The target was the phage gp6-like head-tail connector protein.

Target sequence: MLDQVKEFLDIKLEDTSKDIKLKIYISTAEKMIINYLNNDNIDSDYVEENFSEAVILMVSSAYEYQKANINRNVKSETQGDRSRTYIDGNTAFAITEDIKALLPAPYIKTFY

Starting binder sequence: SPENEREVEEIIAEMRRLAEILGRDSSQGKLILQVALALPLIWDQIRLSSEEEQREFVDAIRLVLGFFREIVERKAAQ

Folding the sequences together gives this model.
């Protein structure tokens, strides 16, 4: 999975400087997908085998969002950040309509 | 580094607090707790590595924390 993400982001495989960050994003994206699908038979391996495109897009979104926020932080806002402490407006791992299009419908549990 | 160790501990503690706000029995609360439980295991490997690798780990979990905060803020807003 890591190599596929690096290829998508144009990061050379021998460049390991972002590997830790990307592994964390991959794990988070997989957990978000598993939670959305709500199916006990779907685990991280299943997601990587069947929904790799969704994982790649979610991780790519997180990676690009962080880069954009680092640049914004360097430039500083007038009077500082009034509504923010760390990274704000972060929807990088959200299951958006574009991501849902790559996934099966979630399993709907009955009350009974 | 001691500073990175403290930041890691603070971020994980904040994730646990966010999960409590959502409810430990809720699906989103459980998701955040799963992440918070996994991070110390990864950090145990990273604390022996370079300052740069430690900073990459901290930066990554701050982004994840920011996402979890957005979830909680949206639920609180209704």
């Amino acid at each position: 999975m890591l190599d596929q993400v690096k290829e998508f982001l144009d990061i050379k495989l021998e460049d390991t400087s972002k590997d830790i960050k990307l592994k964390i994003y991959i794990s988070t994206a997989e957990k978000m997908i598993i939670n959305y699908l709500n199916n006990d038979n779907i685990d991280s391996d299943y997601v990587e085998e069947n929904f790799s495109e969704a994982v790649i897009l979610m991780v790519s979104s997180a990676y690009e969002y962080q880069k954009a926020n680092i640049n914004r932080n360097v430039k500083s806002e007038t009077q500082g950040d009034r509504s923010r402490t760390y990274i704000d407006g972060n929807t990088a791992f959200a299951i958006t309509e574009d991501i849902k299009a790559l996934l099966p419908a979630p399993y709907i549990k009955t009350f009974y | 580094s001691p500073e990175n160790e403290r930041e890691v501990e603070e971020i994980i503690a904040e994730m646990r607090r966010l999960a409590e706000i959502l409810g430990r029995d809720s699906s989103q609360g459980k998701l955040i707790l799963q992440v918070a439980l996994a991070l110390p295991l990864i950090w145990d490997q990273i604390r022996l590595s370079s300052e740069e690798e430690q900073r990459e780990f901290v930066d990554a979990i701050r982004l994840v924390l920011g996402f979890f905060r957005e979830i909680v803020e949206r639920k609180a807003a209704q």

All structures and binding changes described here were predicted by computation, and none was measured.

## Candidate 1

P2E/R24A changed two binder residues with no stable target contact, Pro2 in helix 1 and Arg24 in a loop. Predicted binding was essentially unchanged, and the starting design remained the running best. Neither new residue engaged the target, which probably explained the tolerance. Binder Glu73 came near the like-charged target Asp88 without evident cost.

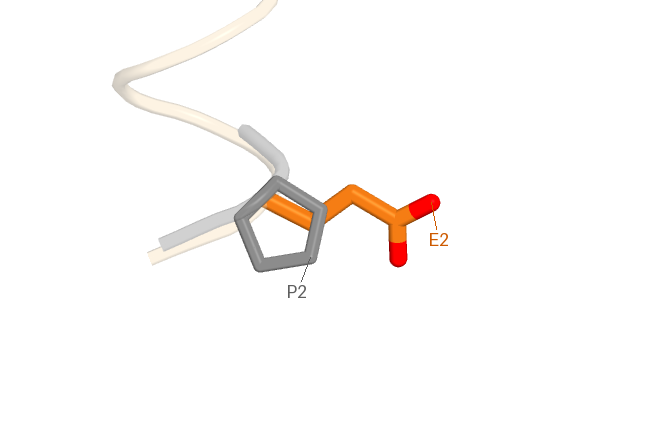
P2E, with the old side chain gray and the new one orange; target residues, blue in the close-ups, are too distant to appear here. Only one of the repeated predictions is pictured each time, with dashes for its possible hydrogen bonds; some don't hold up in repeat predictions, and the text doesn't count them.

## Candidate 2

L31F/R74F replaced binder Leu31, which lay in helix 2 against target Lys31, Met32 and Asn35, and binder Arg74, which grazed target Thr91 from helix 3. The pair was expected to reduce affinity greatly. Phe31 lost the Asn35 contact, Phe74 found no lasting partner, and binder Val35 separated from target Lys31. A rigid ring at position 31 may have unsettled helix 2, although neither mutation was tested alone.

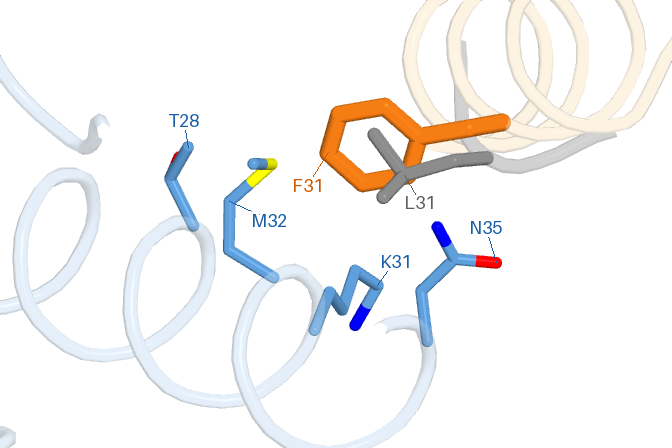
L31F beside target Thr28, Lys31, Met32 and Asn35.

## Candidate 3

S27R/F67W altered binder Ser27, which brushed target Asn35, and binder Phe67, which rested among target Met32, Asn90, Thr91, Phe93 and Ala94. Predicted binding was weaker. Arg27 packed against Asn35 and hydrogen-bonded to its backbone, while Trp67 kept every partner except Thr91. The larger indole may have fitted poorly enough to outweigh the added bond.

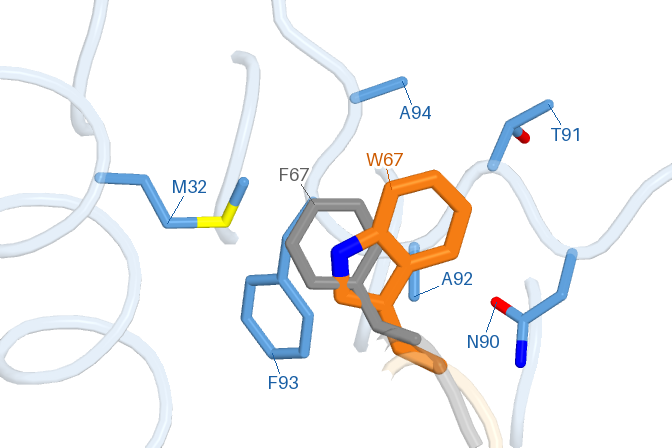
F67W with target Met32 and Asn90 through Ala94.

## Candidate 4

E56Y/L63W changed two residues of binder helix 3. Glu56 had formed salt bridges with target Lys18 and Lys21, and Leu63 had contacted target Tyr25, Ala62 and Tyr65, with a backbone hydrogen bond to Asn90. The mutations were predicted to be very harmful. The binder could no longer be placed reliably, so lost charge pairing and crowding by tryptophan remained only possible causes.

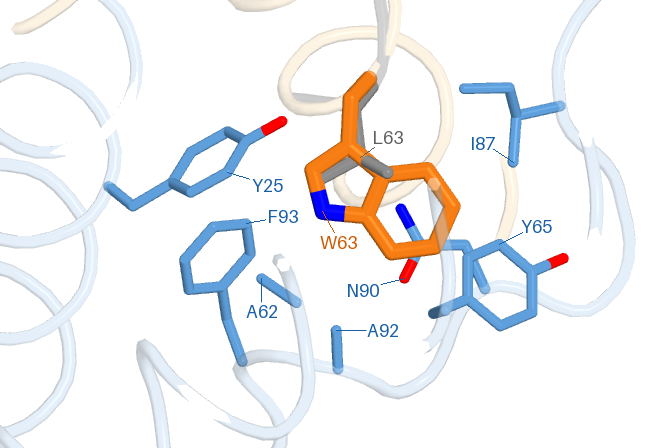
L63W, overlaid on the earlier design's pose, near target Tyr25, Ala62, Tyr65 and Phe93.

## Candidate 5

F57I/F67W replaced binder Phe57, which covered target Ile20 and Ile24, and binder Phe67, seated by target Met32 and Phe93. This candidate was expected to reduce affinity. Ile57 traded Ile24 for target Lys21, Trp67 lost target Asn90 and Thr91, and several other contacts shifted. Its recurrence in a weaker candidate cast suspicion on Trp67 without isolating it.

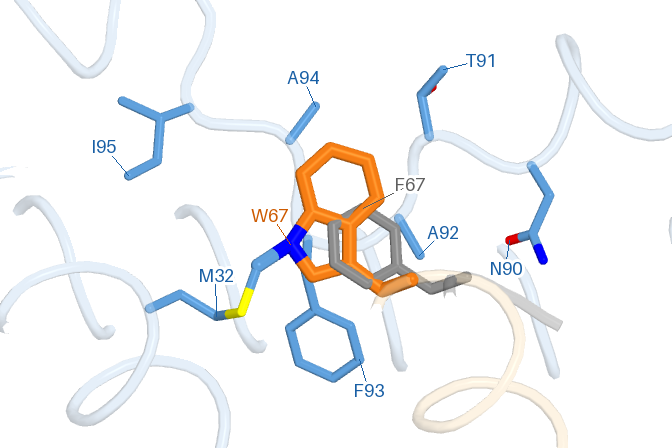
F67W among target Met32, Asn90, Thr91, Phe93 and Ala94.

## Candidate 6

A60L/R62E enlarged binder Ala60, which sat against target Lys21, Ile24 and Tyr25, and reversed the charge of binder Arg62, which had no persistent contact. Predicted binding was much weaker, and no dependable complex emerged. Alanine lets helices approach closely, so leucine plausibly lacked room, though the charge reversal could also have contributed.

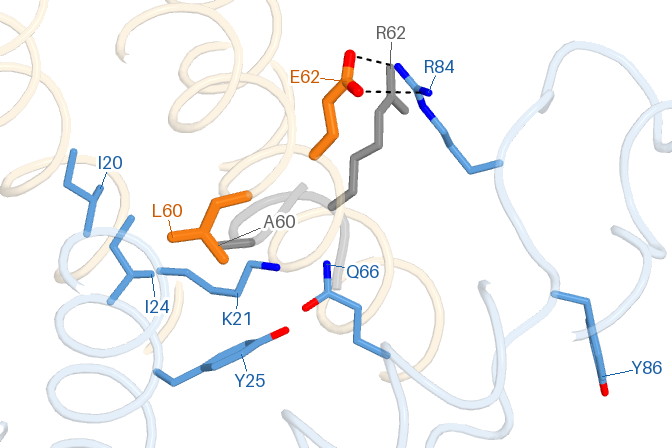
A60L/R62E near target Lys21, Ile24, Tyr25, Gln66 and Arg84.

## Candidate 7

L31Q/F57M exchanged binder Leu31, next to target Lys31, Met32 and Asn35, and binder Phe57, over target Ile20 and Ile24. The pair was predicted to be harmless but was not retained. Gln31 still reached Met32 and Asn35, and Met57 kept both isoleucines. Binder Phe68 gained target Met32 as binder Leu63 lost target Ala62. Flexible side chains of similar size apparently served at both sites.

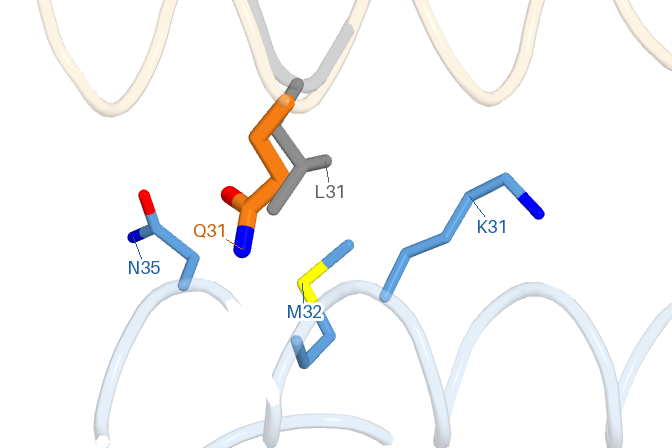
L31Q with target Lys31, Met32 and Asn35.

## Candidate 8

L31W/A60Q enlarged binder Leu31, beside target Lys31, Met32 and Asn35, and binder Ala60, beside target Lys21, Ile24 and Tyr25. Together they were expected to reduce affinity sharply. The binder's placement became uncertain, leaving no contacts to interpret. Excess bulk at either position would have been consistent with candidates 2 and 6.

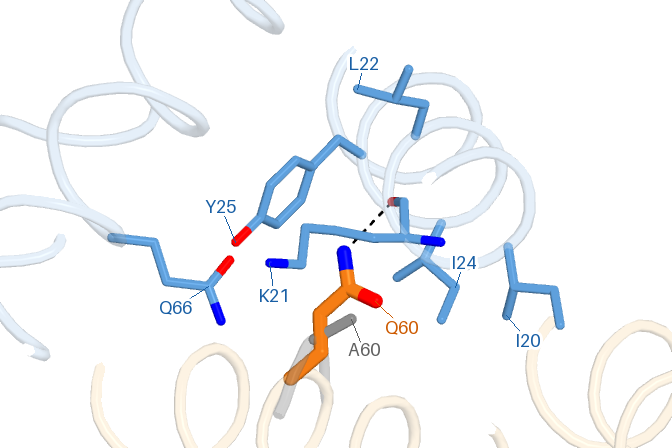
A60Q facing target Lys21, Ile24, Tyr25 and Gln66.

## Candidate 9

I42L/L63F changed binder Ile42, which had no stable contact from helix 2, and binder Leu63, which lay against target Tyr25, Ala62 and Tyr65. Predicted binding was stronger, and this candidate became the running best. Binder Leu42 and Leu39 both reached target Ile24. Phe63 kept leucine's packing partners and added target Gln66, Asn90, Ala92 and Phe93, though the backbone hydrogen bond to Asn90 disappeared. The ring probably filled this aromatic pocket more completely, but better packing around Ile24 may have shared the credit.

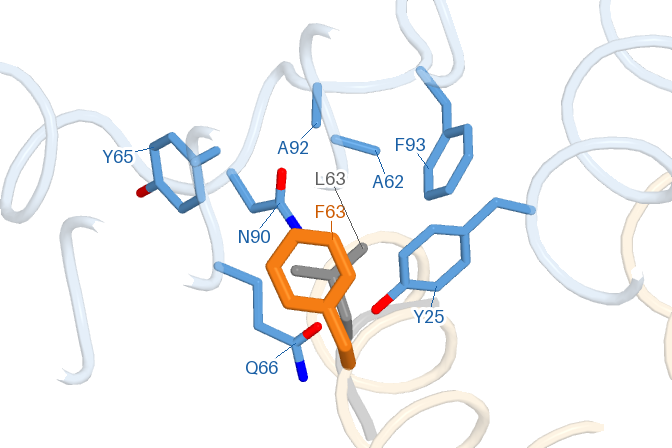
L63F among target Tyr25, Ala62, Tyr65, Gln66, Asn90, Ala92 and Phe93.

## Candidate 10

E9Q/I11T, made on the I42L/L63F background, altered binder Glu9 and Ile11 in helix 1, neither in steady contact with the target. The pair was expected to leave affinity about the same and was set aside. Gln9 and Thr11 were equally uninvolved, suggesting that this helix lay outside the interface.

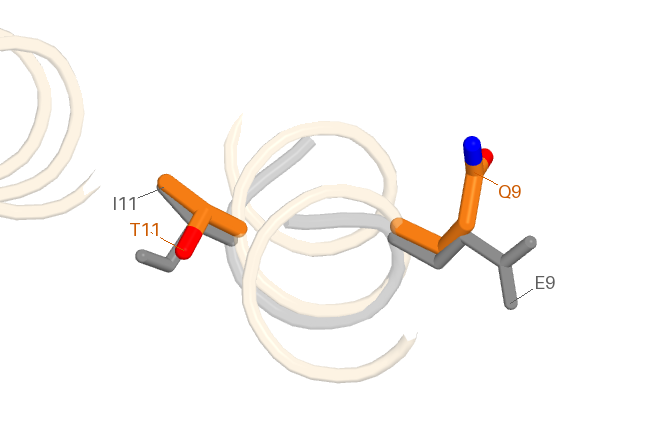
E9Q/I11T, with no target residue near enough to be drawn.

## Candidate 11

E53F/I61K replaced binder Glu53, which only skimmed target Ile20, and binder Ile61, which pressed against target Ile24. Predicted binding was far weaker. No reliable bound arrangement was found. Burying a charged lysine against a hydrophobic residue was a likely penalty, although the effect of Phe53 could not be separated.

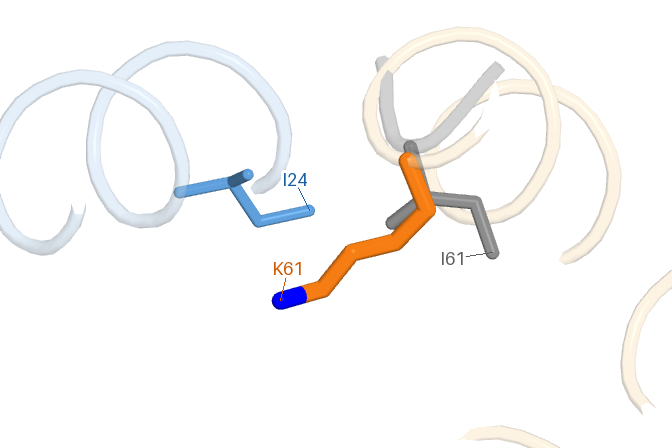
I61K next to target Ile24.

## Candidate 12

F63H/V64Y changed binder Phe63, in the aromatic pocket, and its neighbour Val64, which shared target Tyr25 and Phe93 with it. The combination was predicted to be severely harmful, and the complex could not be modelled with confidence. Histidine may have been too polar for the pocket, or tyrosine too large for the space valine occupied.

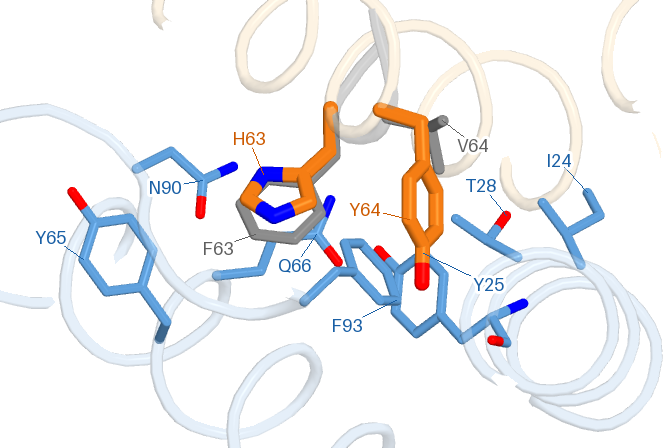
F63H/V64Y, overlaid on the earlier design's pose, with target Tyr25, Thr28, Tyr65 and Phe93.

## Candidate 13

V35I/R74W altered binder Val35, which met target Thr28 and Lys31, and binder Arg74, at the fringe of target Asp88, Gly89 and Thr91. The mutations were expected to reduce affinity. Although larger, Ile35 only grazed valine's partners; Trp74 held no contact, and binder Ser27 lost its hydrogen bond to target Asn35. The extra carbon may have nudged helix 2, or arginine's charge may have been useful near Asp88.

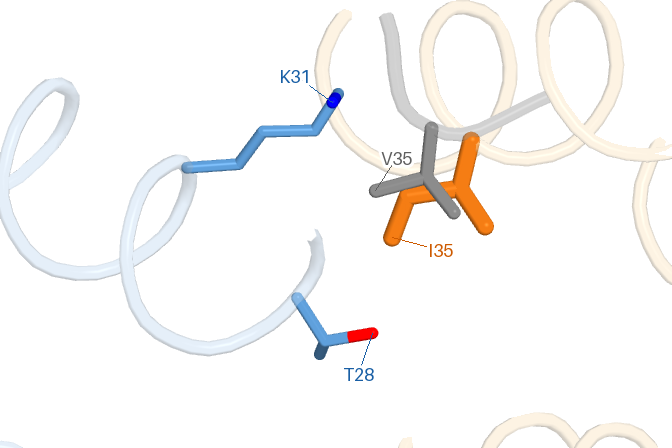
V35I beside target Thr28 and Lys31.

## Candidate 14

A38E/F57I changed binder Ala38, in marginal contact with target Ser27 and Lys31, and binder Phe57, on target Ile20 and Ile24. Predicted binding was comparable, and the running best stood. Glu38 hydrogen-bonded to target Ser27 and formed a salt bridge with Lys31, while Ile57 again swapped Ile24 for target Lys21. Binder Ala60 also lost Ile24. Gains and losses may have cancelled, or the polar contacts may have added little in competition with water.

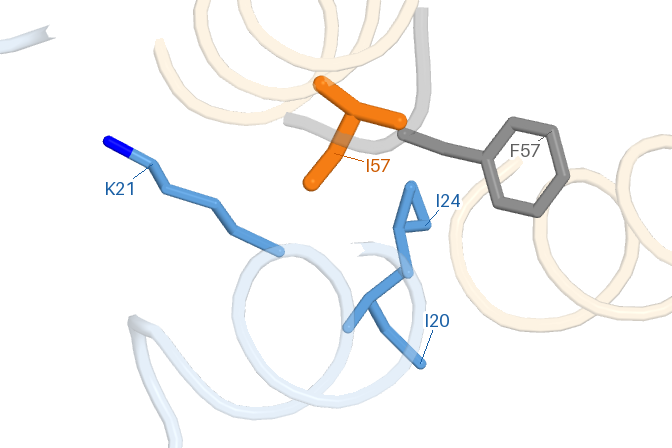
F57I with target Ile20, Lys21 and Ile24.

## Candidate 15

A60G/F63V shortened binder Ala60, against target Lys21, Ile24 and Tyr25, and binder Phe63, which spanned the aromatic pocket. The pair was predicted to be harmful. Gly60 merely brushed Lys21 and Tyr25, Val63 retained only target Tyr25 and Gln66, and binder Phe67 moved from target Asn90 to Ala92. An underfilled pocket was a likely cause, but glycine's role was unresolved.

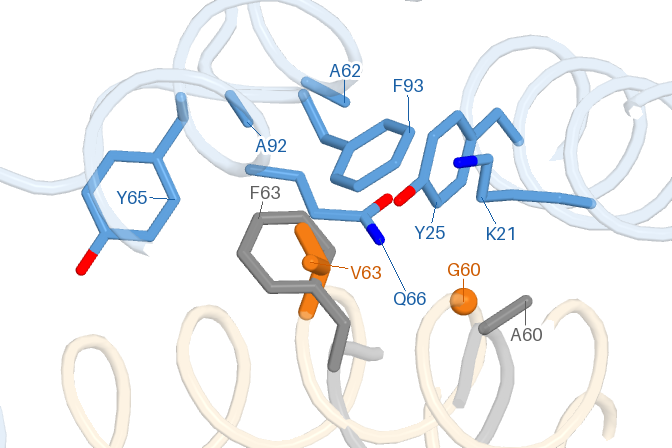
A60G/F63V near target Lys21, Tyr25, Tyr65, Gln66 and Phe93.

## Candidate 16

F63P/E70A replaced the binder's pocket-filling Phe63 and its Glu70, which lay along target Gly89 and Asn90. Much weaker binding was predicted. Pro63 contacted only target Gln66, Ala70 had no steady partner, and binder Leu39 and Ala60 lost target Ile24 and Tyr25, respectively. Besides vacating the pocket, proline probably distorted helix 3, since it cannot donate a backbone hydrogen bond.

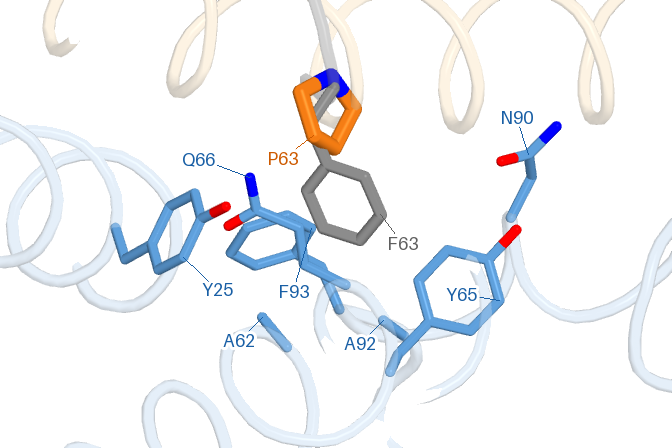
F63P with target Tyr25, Tyr65, Gln66 and Phe93.

## Candidate 17

R24A/I46T changed binder Arg24, which made no lasting contact, and binder Ile46, which leaned on target Ile20. This candidate was expected to reduce affinity. Neither new residue engaged the target, and binder Leu39 lost target Ile24, although binder Glu53 closed on Ile20. Because R24A had been tolerated in candidate 1, the smaller, more polar Thr46 was the likelier cause.

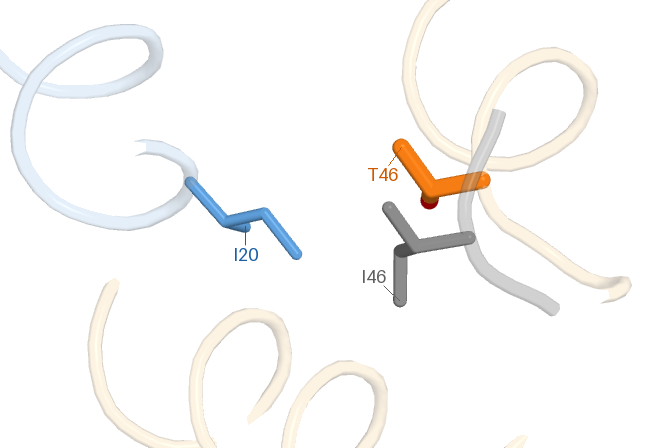
I46T beside target Ile20.

## Candidate 18

F57M/A60W altered binder Phe57, over target Ile20 and Ile24, and binder Ala60, against target Lys21, Ile24 and Tyr25. The mutations were predicted to be highly harmful, with no trustworthy binding geometry. Met57 had been accommodated in candidate 7, which pointed to Trp60 as too bulky for this close approach.

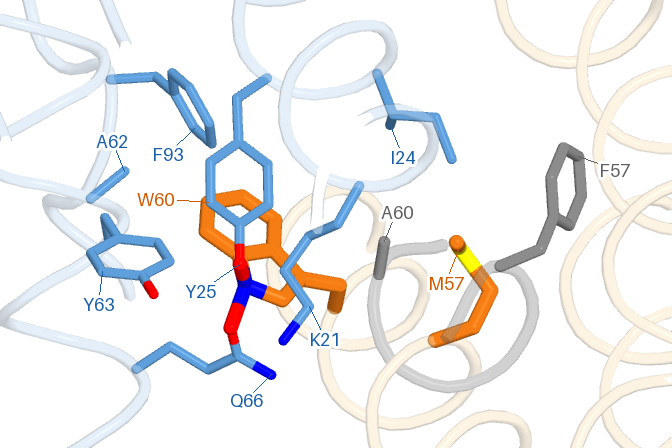
F57M/A60W near target Lys21, Ile24, Tyr25 and Gln66.

## Candidate 19

A60G/E70S trimmed binder Ala60, which touched target Lys21, Ile24 and Tyr25, and binder Glu70, which touched target Gly89 and Asn90. The pair was expected to enhance affinity and was incorporated into the running best. Gly60 only lightly contacted Lys21 and Tyr25, Ser70 kept Asn90, and binder Leu42 gained target Lys23. These contacts did not clearly explain the improvement. Glycine may have eased a tight fit, an effect that the loss of Phe63 could have masked in candidate 15, or serine may have suited the site better than charged glutamate.

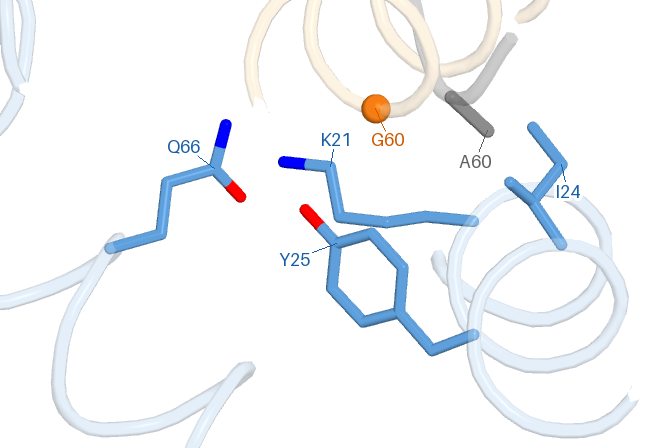
A60G facing target Lys21, Ile24, Tyr25 and Gln66.

## Final design

Candidate 19 was the best overall. It carried I42L/A60G/L63F/E70S, and its predicted binding was stronger than that of the starting design, with a confidently modelled interface.

Final binder sequence: SPENEREVEEIIAEMRRLAEILGRDSSQGKLILQVALALPLLWDQIRLSSEEEQREFVDGIRFVLGFFRSIVERKAAQ

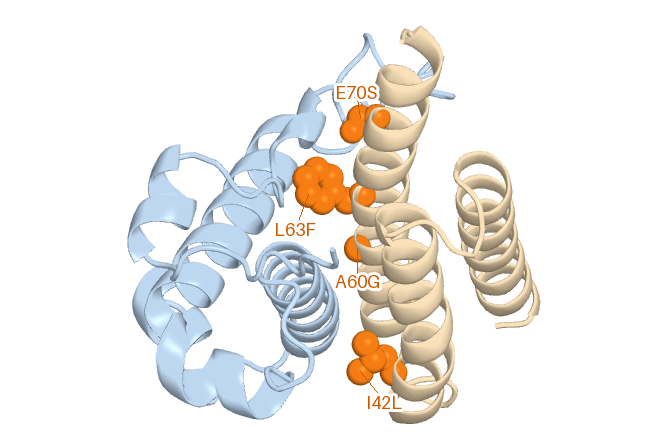
The final complex, with the target pale blue, the binder pale orange and side chains that differ from the start shown as orange spheres.

The predictions favored a largely hydrophobic face built from binder helices 2 and 3. Phenylalanine was the preferred residue tried at binder position 63, in the pocket lined by target Tyr25, Ala62, Tyr65 and Phe93, with binder Val64 and Phe67 alongside. Binder Leu39, Leu42, Ile46, Phe57 and Ile61 supplied nonpolar cover for target Ile20 and Ile24, and position 57 appeared to accept methionine. Binder position 60 favored glycine or alanine, and position 31 a medium-sized leucine or glutamine against target Met32. At the polar margins, binder Glu56 paired with target Lys18 and Lys21, binder Ser27 and Gln45 hydrogen-bonded to target Asn35 and Lys23, respectively, and binder Ser70 met target Asn90.

The predictions disfavored binders with larger residues at position 60, aromatic rings at 31 or 74, tryptophan at 67, valine or proline at 63, or polar residues at 46 or 61. Because every candidate combined two mutations, these preferences for individual positions remained inferences.